# Mutations in a minibinder against a PDEase domain

The starting design is a 78-residue minibinder with two helices, directed at a PDEase domain-containing protein from Euteleostomi.

Target sequence: MADGGYNAKSRTHRSLLLCLLMTSCDLSDQTKGWKTTRKIAELIYKEFFSQGDLEKAMGNRPSEMMDREKAYIPELQISFMEHIAMPIYKLLSELFPAATELFDRVSANKEQWTKVSHKFTIRGLPSNNSLDFLDQEYELLQAQGAFGSDHCLNGCLDDTDGGQCQ

Starting design: NSSDEEQNAIEFKKQLKIIQENYEIYQKALANLEEVSKKYESSAASREEYVKATLGAAQTLLRYLRLKRQFREVVYSR

The predicted pose of the binder on its target:
Amino acid sequence: MADGGYNAKSRTHRSLLLCLLMTSCDLSDQTKGWKTTRKIAELIYKEFFSQGDLEKAMGNRPSEMMDREKAYIPELQISFMEHIAMPIYKLLSELFPAATELFDRVSANKEQWTKVSHKFTIRGLPSNNSLDFLDQEYELLQAQGAFGSDHCLNGCLDDTDGGQCQ
Amino acid sequence: NSSDEEQNAIEFKKQLKIIQENYEIYQKALANLEEVSKKYESSAASREEYVKATLGAAQTLLRYLRLKRQFREVVYSR
């Protein structure tokens, strides 16, 4: 399919293509600009940790990504992007060369998560709240100029529709 | 009403169990993707197998996240 062997008469290939297109749409938040993608991730992890708190109160063990005491958001985001999001958009770009821009944006956002994780030298969960921590560190990096000097795509940091670099 | 509170707690616990089961399905799909990816790199798995494994991991994660969103909407509405 993605190796240039797409056959529109193959039921399997049509099913895989439809699944790829639908999955790409569902993951499209990862193709936005850094500021928008980071804000969405913060909202998602706030919801995750609230869910994990509820599970703990009921005597259950939450998954790592839902556990505010175990989750390290940059590492979780890097893992998700490397193993799932980037391969999905790589496959899409091989079928539709115009989608190469989407893959590049996902790759750039993954690199930004890497820079945030390394520059703060913070490992594991902080003793406080995860959402305020990420906002404060991001704003500190912006004030220091380190973030903007490292990345041309960061010109799409504005809180615009879709977060695309336009 | 104490009986309504007990029924609500039982229903929430059932929904949490379903969510956890779907997370385990995602974890299995991710482990399969890792295995298929290694085989694909060594030409022991086809491109079709790799595409299916990649999409499987993505779809099971998205299903898990959708179930959690639906659960949040129920909790928030109360």
């Amino acid at each position: 399919m993605a190796d240039g062997g797409y056959n529109a008469k193959s039921r399997t290939h049509r099913s895989l293509l439809l699944c790829l297109l639908m999955t790409s749409c569902d993951l499209s938040d990862q193709t936005k600009g850094w500021k928008t993608t980071r804000k969405i991730a913060e909202l998602i992890y706030k919801e995750f940790f609230s869910q994990g708190d509820l599970e703990k109160a009921m005597g259950n063990r939450p998954s790592e990504m839902m556990d505010r005491e175990k989750a390290y958001i940059p590492e979780l985001q890097i893992s998700f992007m490397e193993h799932i999001a980037m391969p999905i958009y790589k496959l899409l770009s091989e079928l539709f060369p115009a989608a190469t821009e989407l893959f590049d944006r996902v790759s750039a956002n993954k690199e930004q998560w890497t820079k945030v994780s390394h520059k703060f030298t913070i490992r594991g969960l902080p003793s406080n709240n995860s959402l305020d921590f990420l906002d404060q560190e991001y704003e500190l990096l912006q004030a220091q100029g380190a973030f903007g000097s490292d990345h041309c795509l960061n010109g799409c940091l504005d809180d615009t529709d879709g977060g695309q670099c336009q | 009403n104490s009986s309504d509170e007990e029924q609500n707690a039982i229903e929430f616990k059932k929904q949490l169990k379903i969510i956890q089961e779907n997370y385990e399905i995602y974890q299995k799909a991710l482990a399969n993707l890792e295995e298929v990816s290694k085989k694909y790199e060594s030409s022991a798995a086809s491109r079709e197998e790799y595409v299916k494994a990649t999409l499987g991991a993505a779809q099971t994660l998205l299903r898990y996240l959708r179930l959690k969103r639906q659960f949040r909407e129920v909790v928030y509405s109360r």

All structures and effects described here are computed predictions, and none has been verified by measurement.

Helix 2 supplies most of the interface. Binder V51, T54, L55 and A58 cover a nonpolar patch formed by target L16, C19, L20, I88 and L91, while binder L61 and L65 meet target F80 and F48. Binder R47 forms a salt bridge with target E94. From helix 1, F12, Y23 and Y26 also reach the target.

## E34K

E34K is a predicted gain for binding. On helix 1, the glutamate has no stable partner, whereas the lysine lies against target H83. Its longer side chain probably helps it reach the ring. The mutation is carried forward.

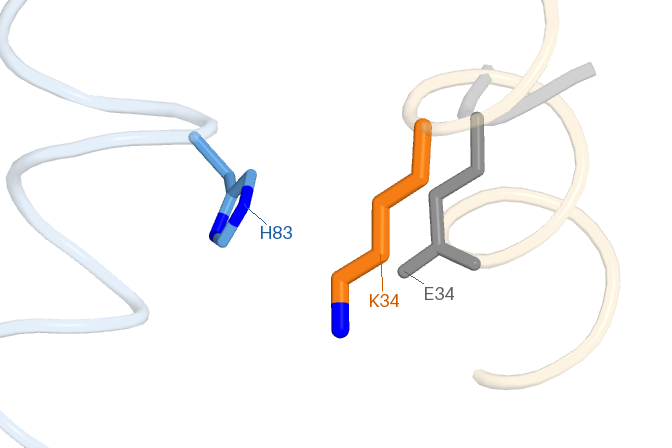
E34K beside target H83, with the old side chain gray, the new one orange and target residues blue. In every panel, a dashed line is a polar contact in that particular model; the discussion ignores those that don't recur across predictions.

## F71L

In our computational screen, F71L is predicted to leave binding about unchanged. The helix 2 phenylalanine rests on target Q51, which the smaller leucine only grazes, suggesting that this contact contributes little. F71 stays.

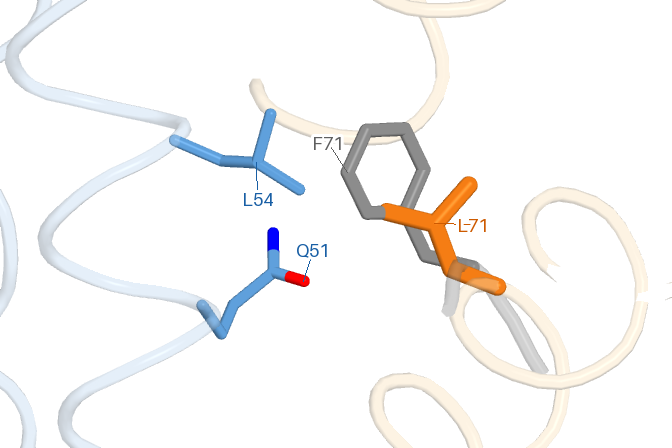
F71L with target Q51 and L54.

## Y64F/R69Q/R72H

Relative to the best design so far, Y64F/R69Q/R72H seems to leave modelled complex formation unaffected. All three lie on helix 2. Without its hydroxyl, residue 64 loses a hydrogen bond to target S63, and it trades target M65 for F48 while keeping M66. Q69 brushes target E47, and H72 contacts it as the arginine does. Binder K68 also loses its salt bridge to target E55. None is kept.

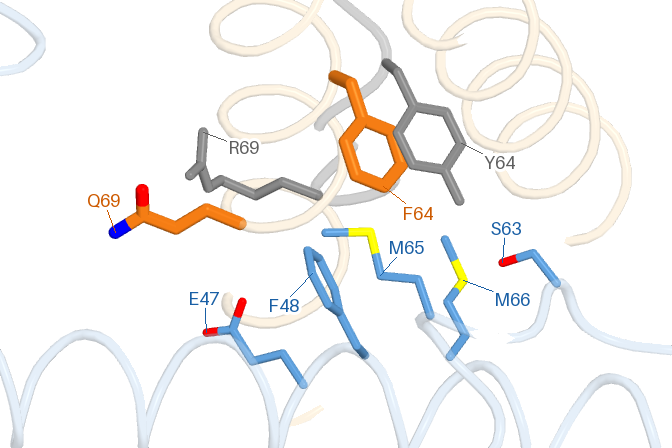
Y64F and R69Q with target E47, F48, S63, M65 and M66.

## F12D

F12D is a computed gain for binding. The helix 1 phenylalanine lies on target M58, which the aspartate hardly reaches, and binder F71 shifts from target Q51 onto M58. That rearrangement may help, although the contacts alone do not establish why. D12 joins K34 in the best design so far.

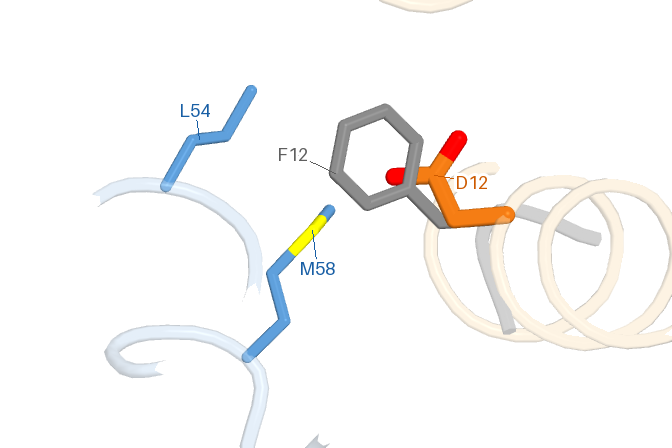
F12D with target L54 and M58.

## K13Q/L33Y/K68T

K13Q/L33Y/K68T is predicted to strengthen binding. On helix 1, Q13 replaces an unengaged lysine and hydrogen-bonds to target N60 and the M58 backbone. Y33 covers target H83 and P87, where leucine only skims H83. On helix 2, T68 keeps the lysine's contacts with target Q51 and M66 but gives up the E55 salt bridge.

Elsewhere, binder A58 gains contact with target I88, and binder Y76 hydrogen-bonds to target S50. The added contacts plausibly outweigh the lost charge pair, but no single mutation can be credited. All three are carried forward.

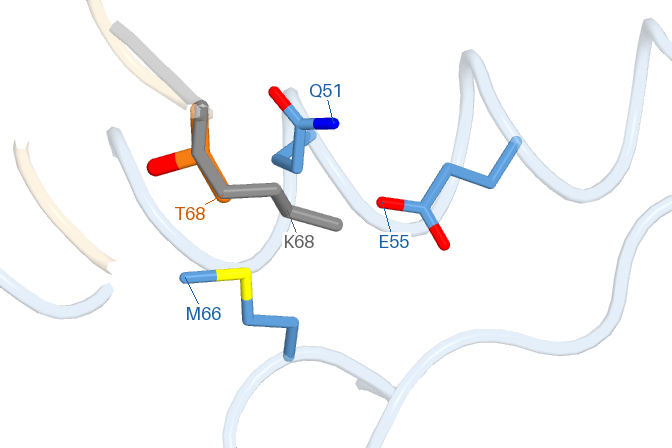
K68T with target Q51, E55 and M66.

## K52E/T68S/V74R

Compared with the best design so far, K52E/T68S/V74R appears not to alter predicted complex formation. Along helix 2, E52 loses most of the lysine's contact with target L16, S68 still meets target Q51 and M66, and neither residue at 74 engages the target. The variant is set aside.

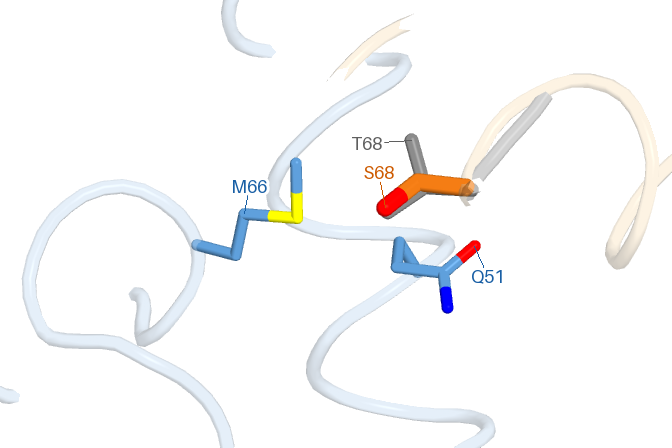
T68S with target Q51 and M66.

## Y76D

Y76D is binding-neutral in the model. Near the end of helix 2, aspartate loses both the hydrogen bond to target S50 and the packing against target L54, so these appear dispensable. Y76 is retained.

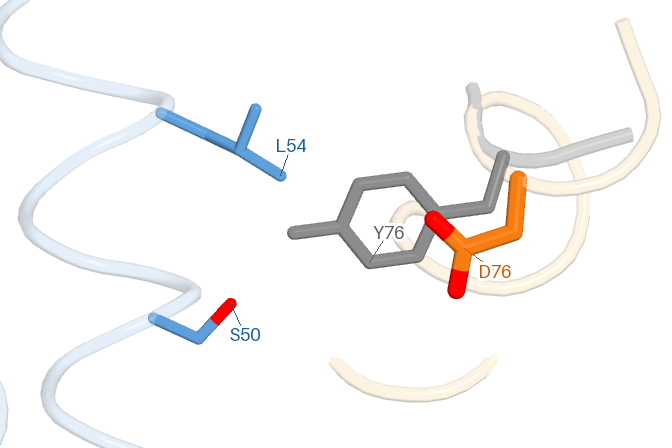
Y76D with target S50 and L54.

## L30H

Our screen predicts essentially unchanged binding for L30H. The helix 1 leucine lightly touches target H83 and I84, while histidine settles against H83 alone, perhaps an even exchange. L30 stays.

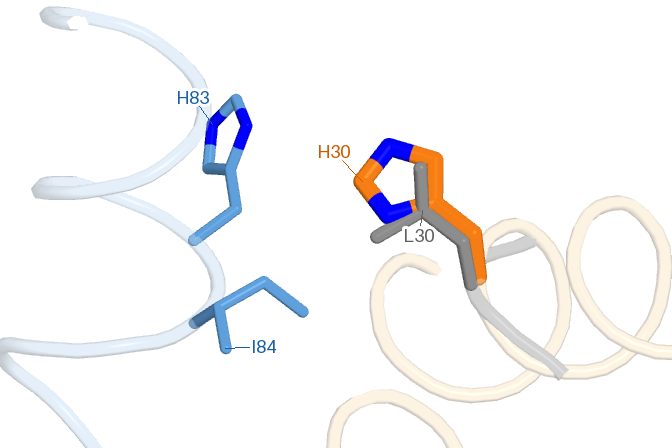
L30H with target H83 and I84.

## L16N/L30Y/L55F

Relative to the best design so far, L16N/L30Y/L55F seems to strongly disfavor modelled complex formation. The binder cannot be placed reliably, so its new contacts are unknown. Before mutation, binder L16 on helix 1 lies against target E55, M58 and N60, binder L30 grazes target H83 and I84, and binder L55 on helix 2 sits among target L16, C19 and L20.

Asparagine may remove needed nonpolar surface, or either aromatic ring may crowd its site. This variant cannot separate those causes, and it is dropped.

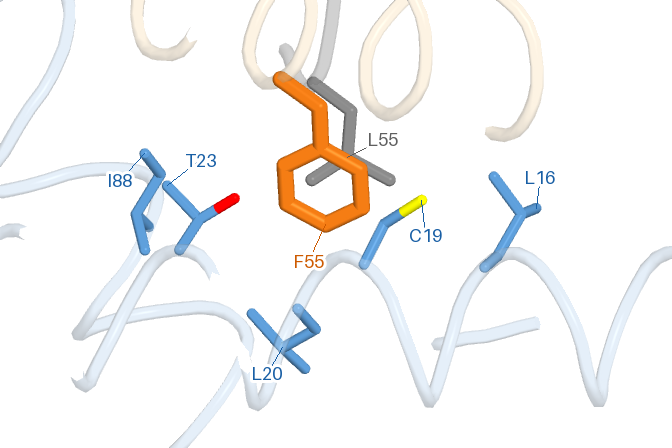
L55F with target L16, C19, L20, T23 and I88.

## Q13H

Q13H is expected to be binding-neutral. Histidine rests on target M58 in place of the glutamine's hydrogen bonds to M58 and N60, and binder R69 gains a salt bridge with target E47. These changes may offset one another. Q13 stays.

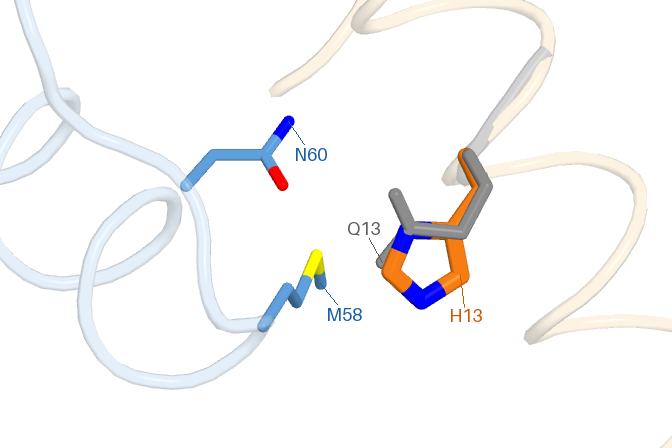
Q13H with target M58 and N60.

## V51E

In the screen, V51E is predicted to leave binding much the same. This helix 2 position keeps target L91 and exchanges target L16 for M1. Binder L55 and Q59 lose contact with target L16 and C19, respectively, while binder L30 gains target H83. Tolerance of a charge suggests that position 51 lies at the rim of the nonpolar patch. V51 is retained.

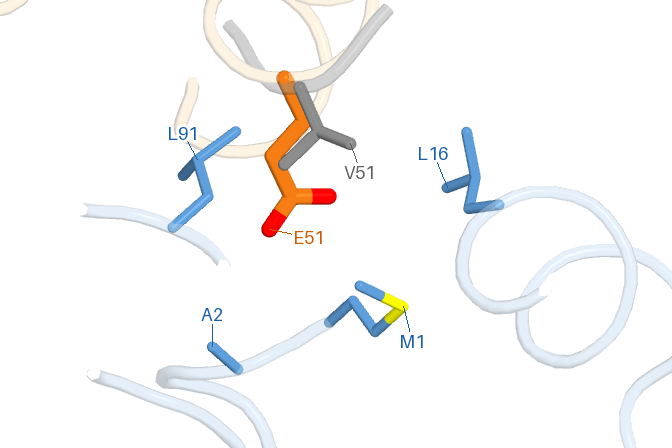
V51E with target M1, A2, L16 and L91.

## I19S

Against the best design so far, I19S seems to leave computed complex formation unaffected. The helix 1 isoleucine only brushes target Q51 and E55, so probably little is lost when serine falls short of them. Binder L30 again meets target H83. I19 stays.

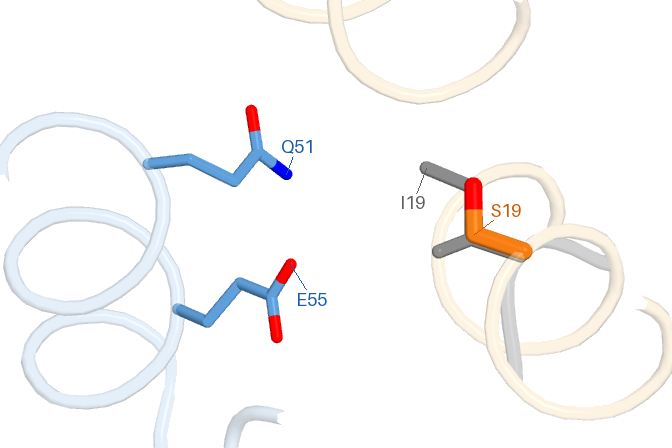
I19S with target Q51 and E55.

## T68S

T68S alone is neutral for predicted binding. Serine keeps target Q51 but loses M66, while binder L30 gains target H83. The threonine methyl group therefore seems unnecessary, though T68 remains in the design.

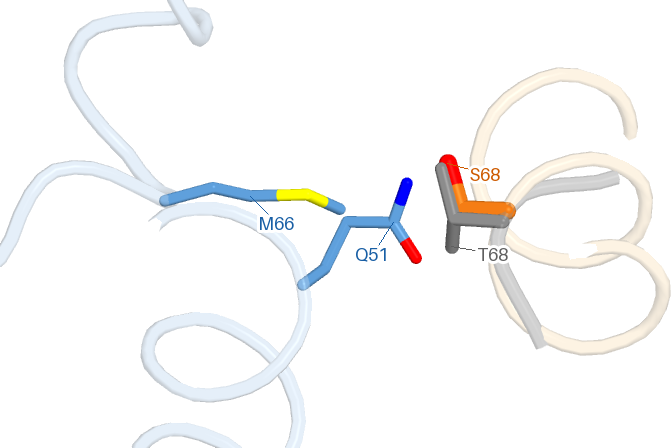
T68S with target Q51 and M66.

## L65F

L65F is predicted to make little difference to binding. On helix 2, leucine contacts target F48, and phenylalanine extends to M65 and M66 as well. Binder L30 also gains target H83. The site apparently has room for a ring without rewarding it. L65 stays.

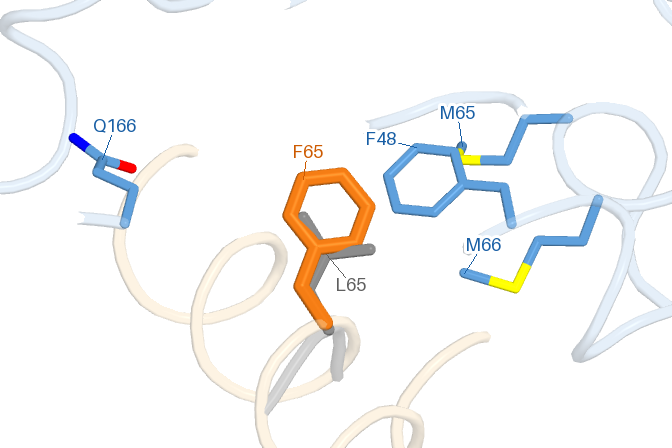
L65F with target F48, M65, M66 and Q166.

## L16Q

Relative to the best design so far, L16Q appears to greatly disfavor predicted complex formation. The binder's leucine fits against target E55, M58 and N60, whereas glutamine finds no lasting partner and the binder adopts a different pose. A nonpolar side chain here probably anchors helix 1 on the methionine and the aliphatic part of the glutamate. L16N could have harmed the earlier triple variant in the same way. Leucine is kept.

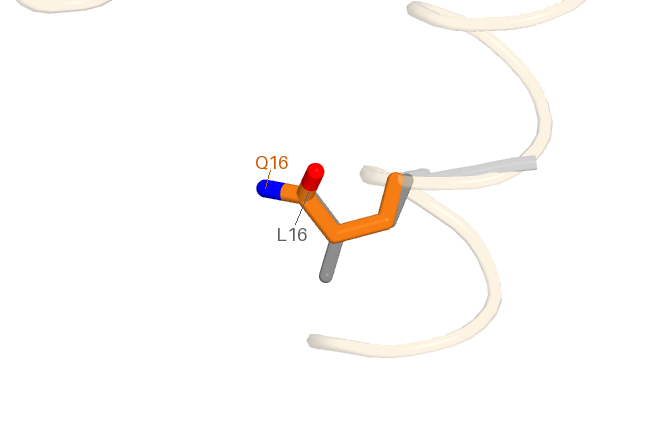
L16Q, with the old binder superimposed on the new pose.

## I19T

I19T is binding-neutral by prediction. Like serine, threonine loses the faint contacts with target Q51 and E55, again suggesting a peripheral position. Binder R47 picks up target A2. The mutation is not kept.

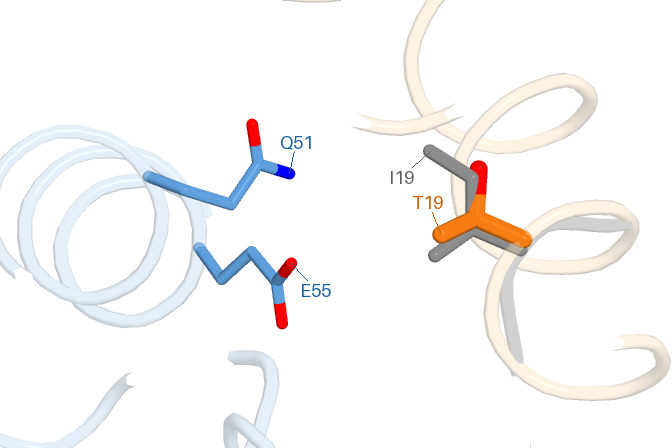
I19T with target Q51 and E55.

## A44S/E48I/L61Y

Our screen predicts similar binding with A44S/E48I/L61Y. Binder loop residue 44 engages the target in neither form. On helix 2, I48 leans on target L16, where glutamate only skims T12, H13 and L16. Y61 keeps the leucine's contact with target F80 and adds M65. The extra packing brings no evident net benefit, and the variant is set aside.

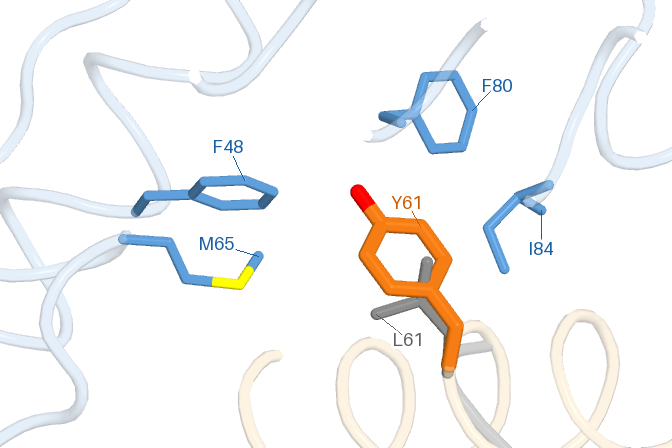
L61Y with target F48, M65, F80 and I84.

## L16F/V51I/R69K

Compared with the best design so far, L16F/V51I/R69K seems to leave modelled complex formation as it is. Binder F16 preserves the contacts with target E55, M58 and N60, consistent with a need for nonpolar bulk rather than leucine specifically. I51 adds target M1 to the valine's partners, target L16 and L91, and residue 69 remains unengaged. None is adopted.

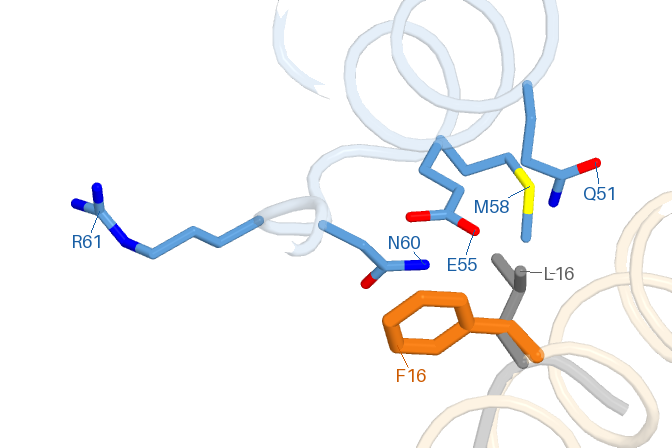
L16F with target Q51, E55, M58, N60 and R61.

## F12D/K13Q/L33Y/E34K/K68T

The best design overall combines these five mutations and is predicted to bind far better than the start, with a confidently modelled interface.

Final design: NSSDEEQNAIEDQKQLKIIQENYEIYQKALANYKEVSKKYESSAASREEYVKATLGAAQTLLRYLRLTRQFREVVYSR

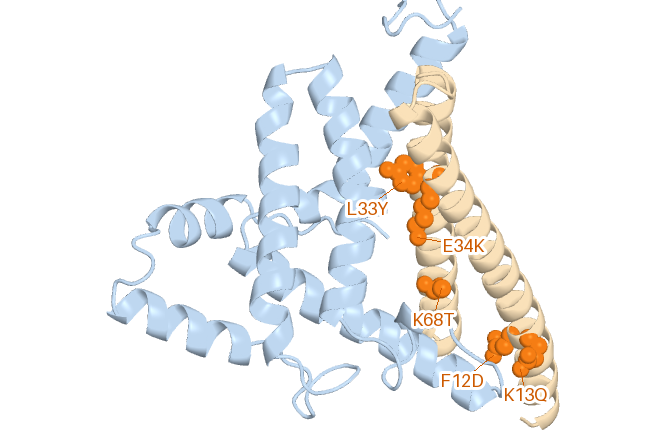
The final complex, with the target pale blue, the binder pale orange and side chains that differ from the start as orange spheres.

## What the target wants from a binder

The predictions favor a largely nonpolar face on helix 2, with binder V51, T54, L55 and A58 on the patch around target L16, I88 and L91, and binder L61 and L65 on target F80 and F48. Binder R47 and R72 flank this face with salt bridges to target E94 and E47.

On helix 1, they favor leucine or phenylalanine at position 16, against target M58. They also prefer aspartate to phenylalanine at 12, and lysine to glutamate at 34, beside target H83. A hydrogen-bonding Q13, an aromatic Y33 and a small T68 are favored as a set.

Larger rings at binder 61 and 65 bring no predicted advantage in the variants tested, while positions 19, 51 and 76 tolerate polar residues. The clearest thing to avoid is a polar amide at binder position 16. L30Y and L55F remain uncertain, because they appear only alongside L16N.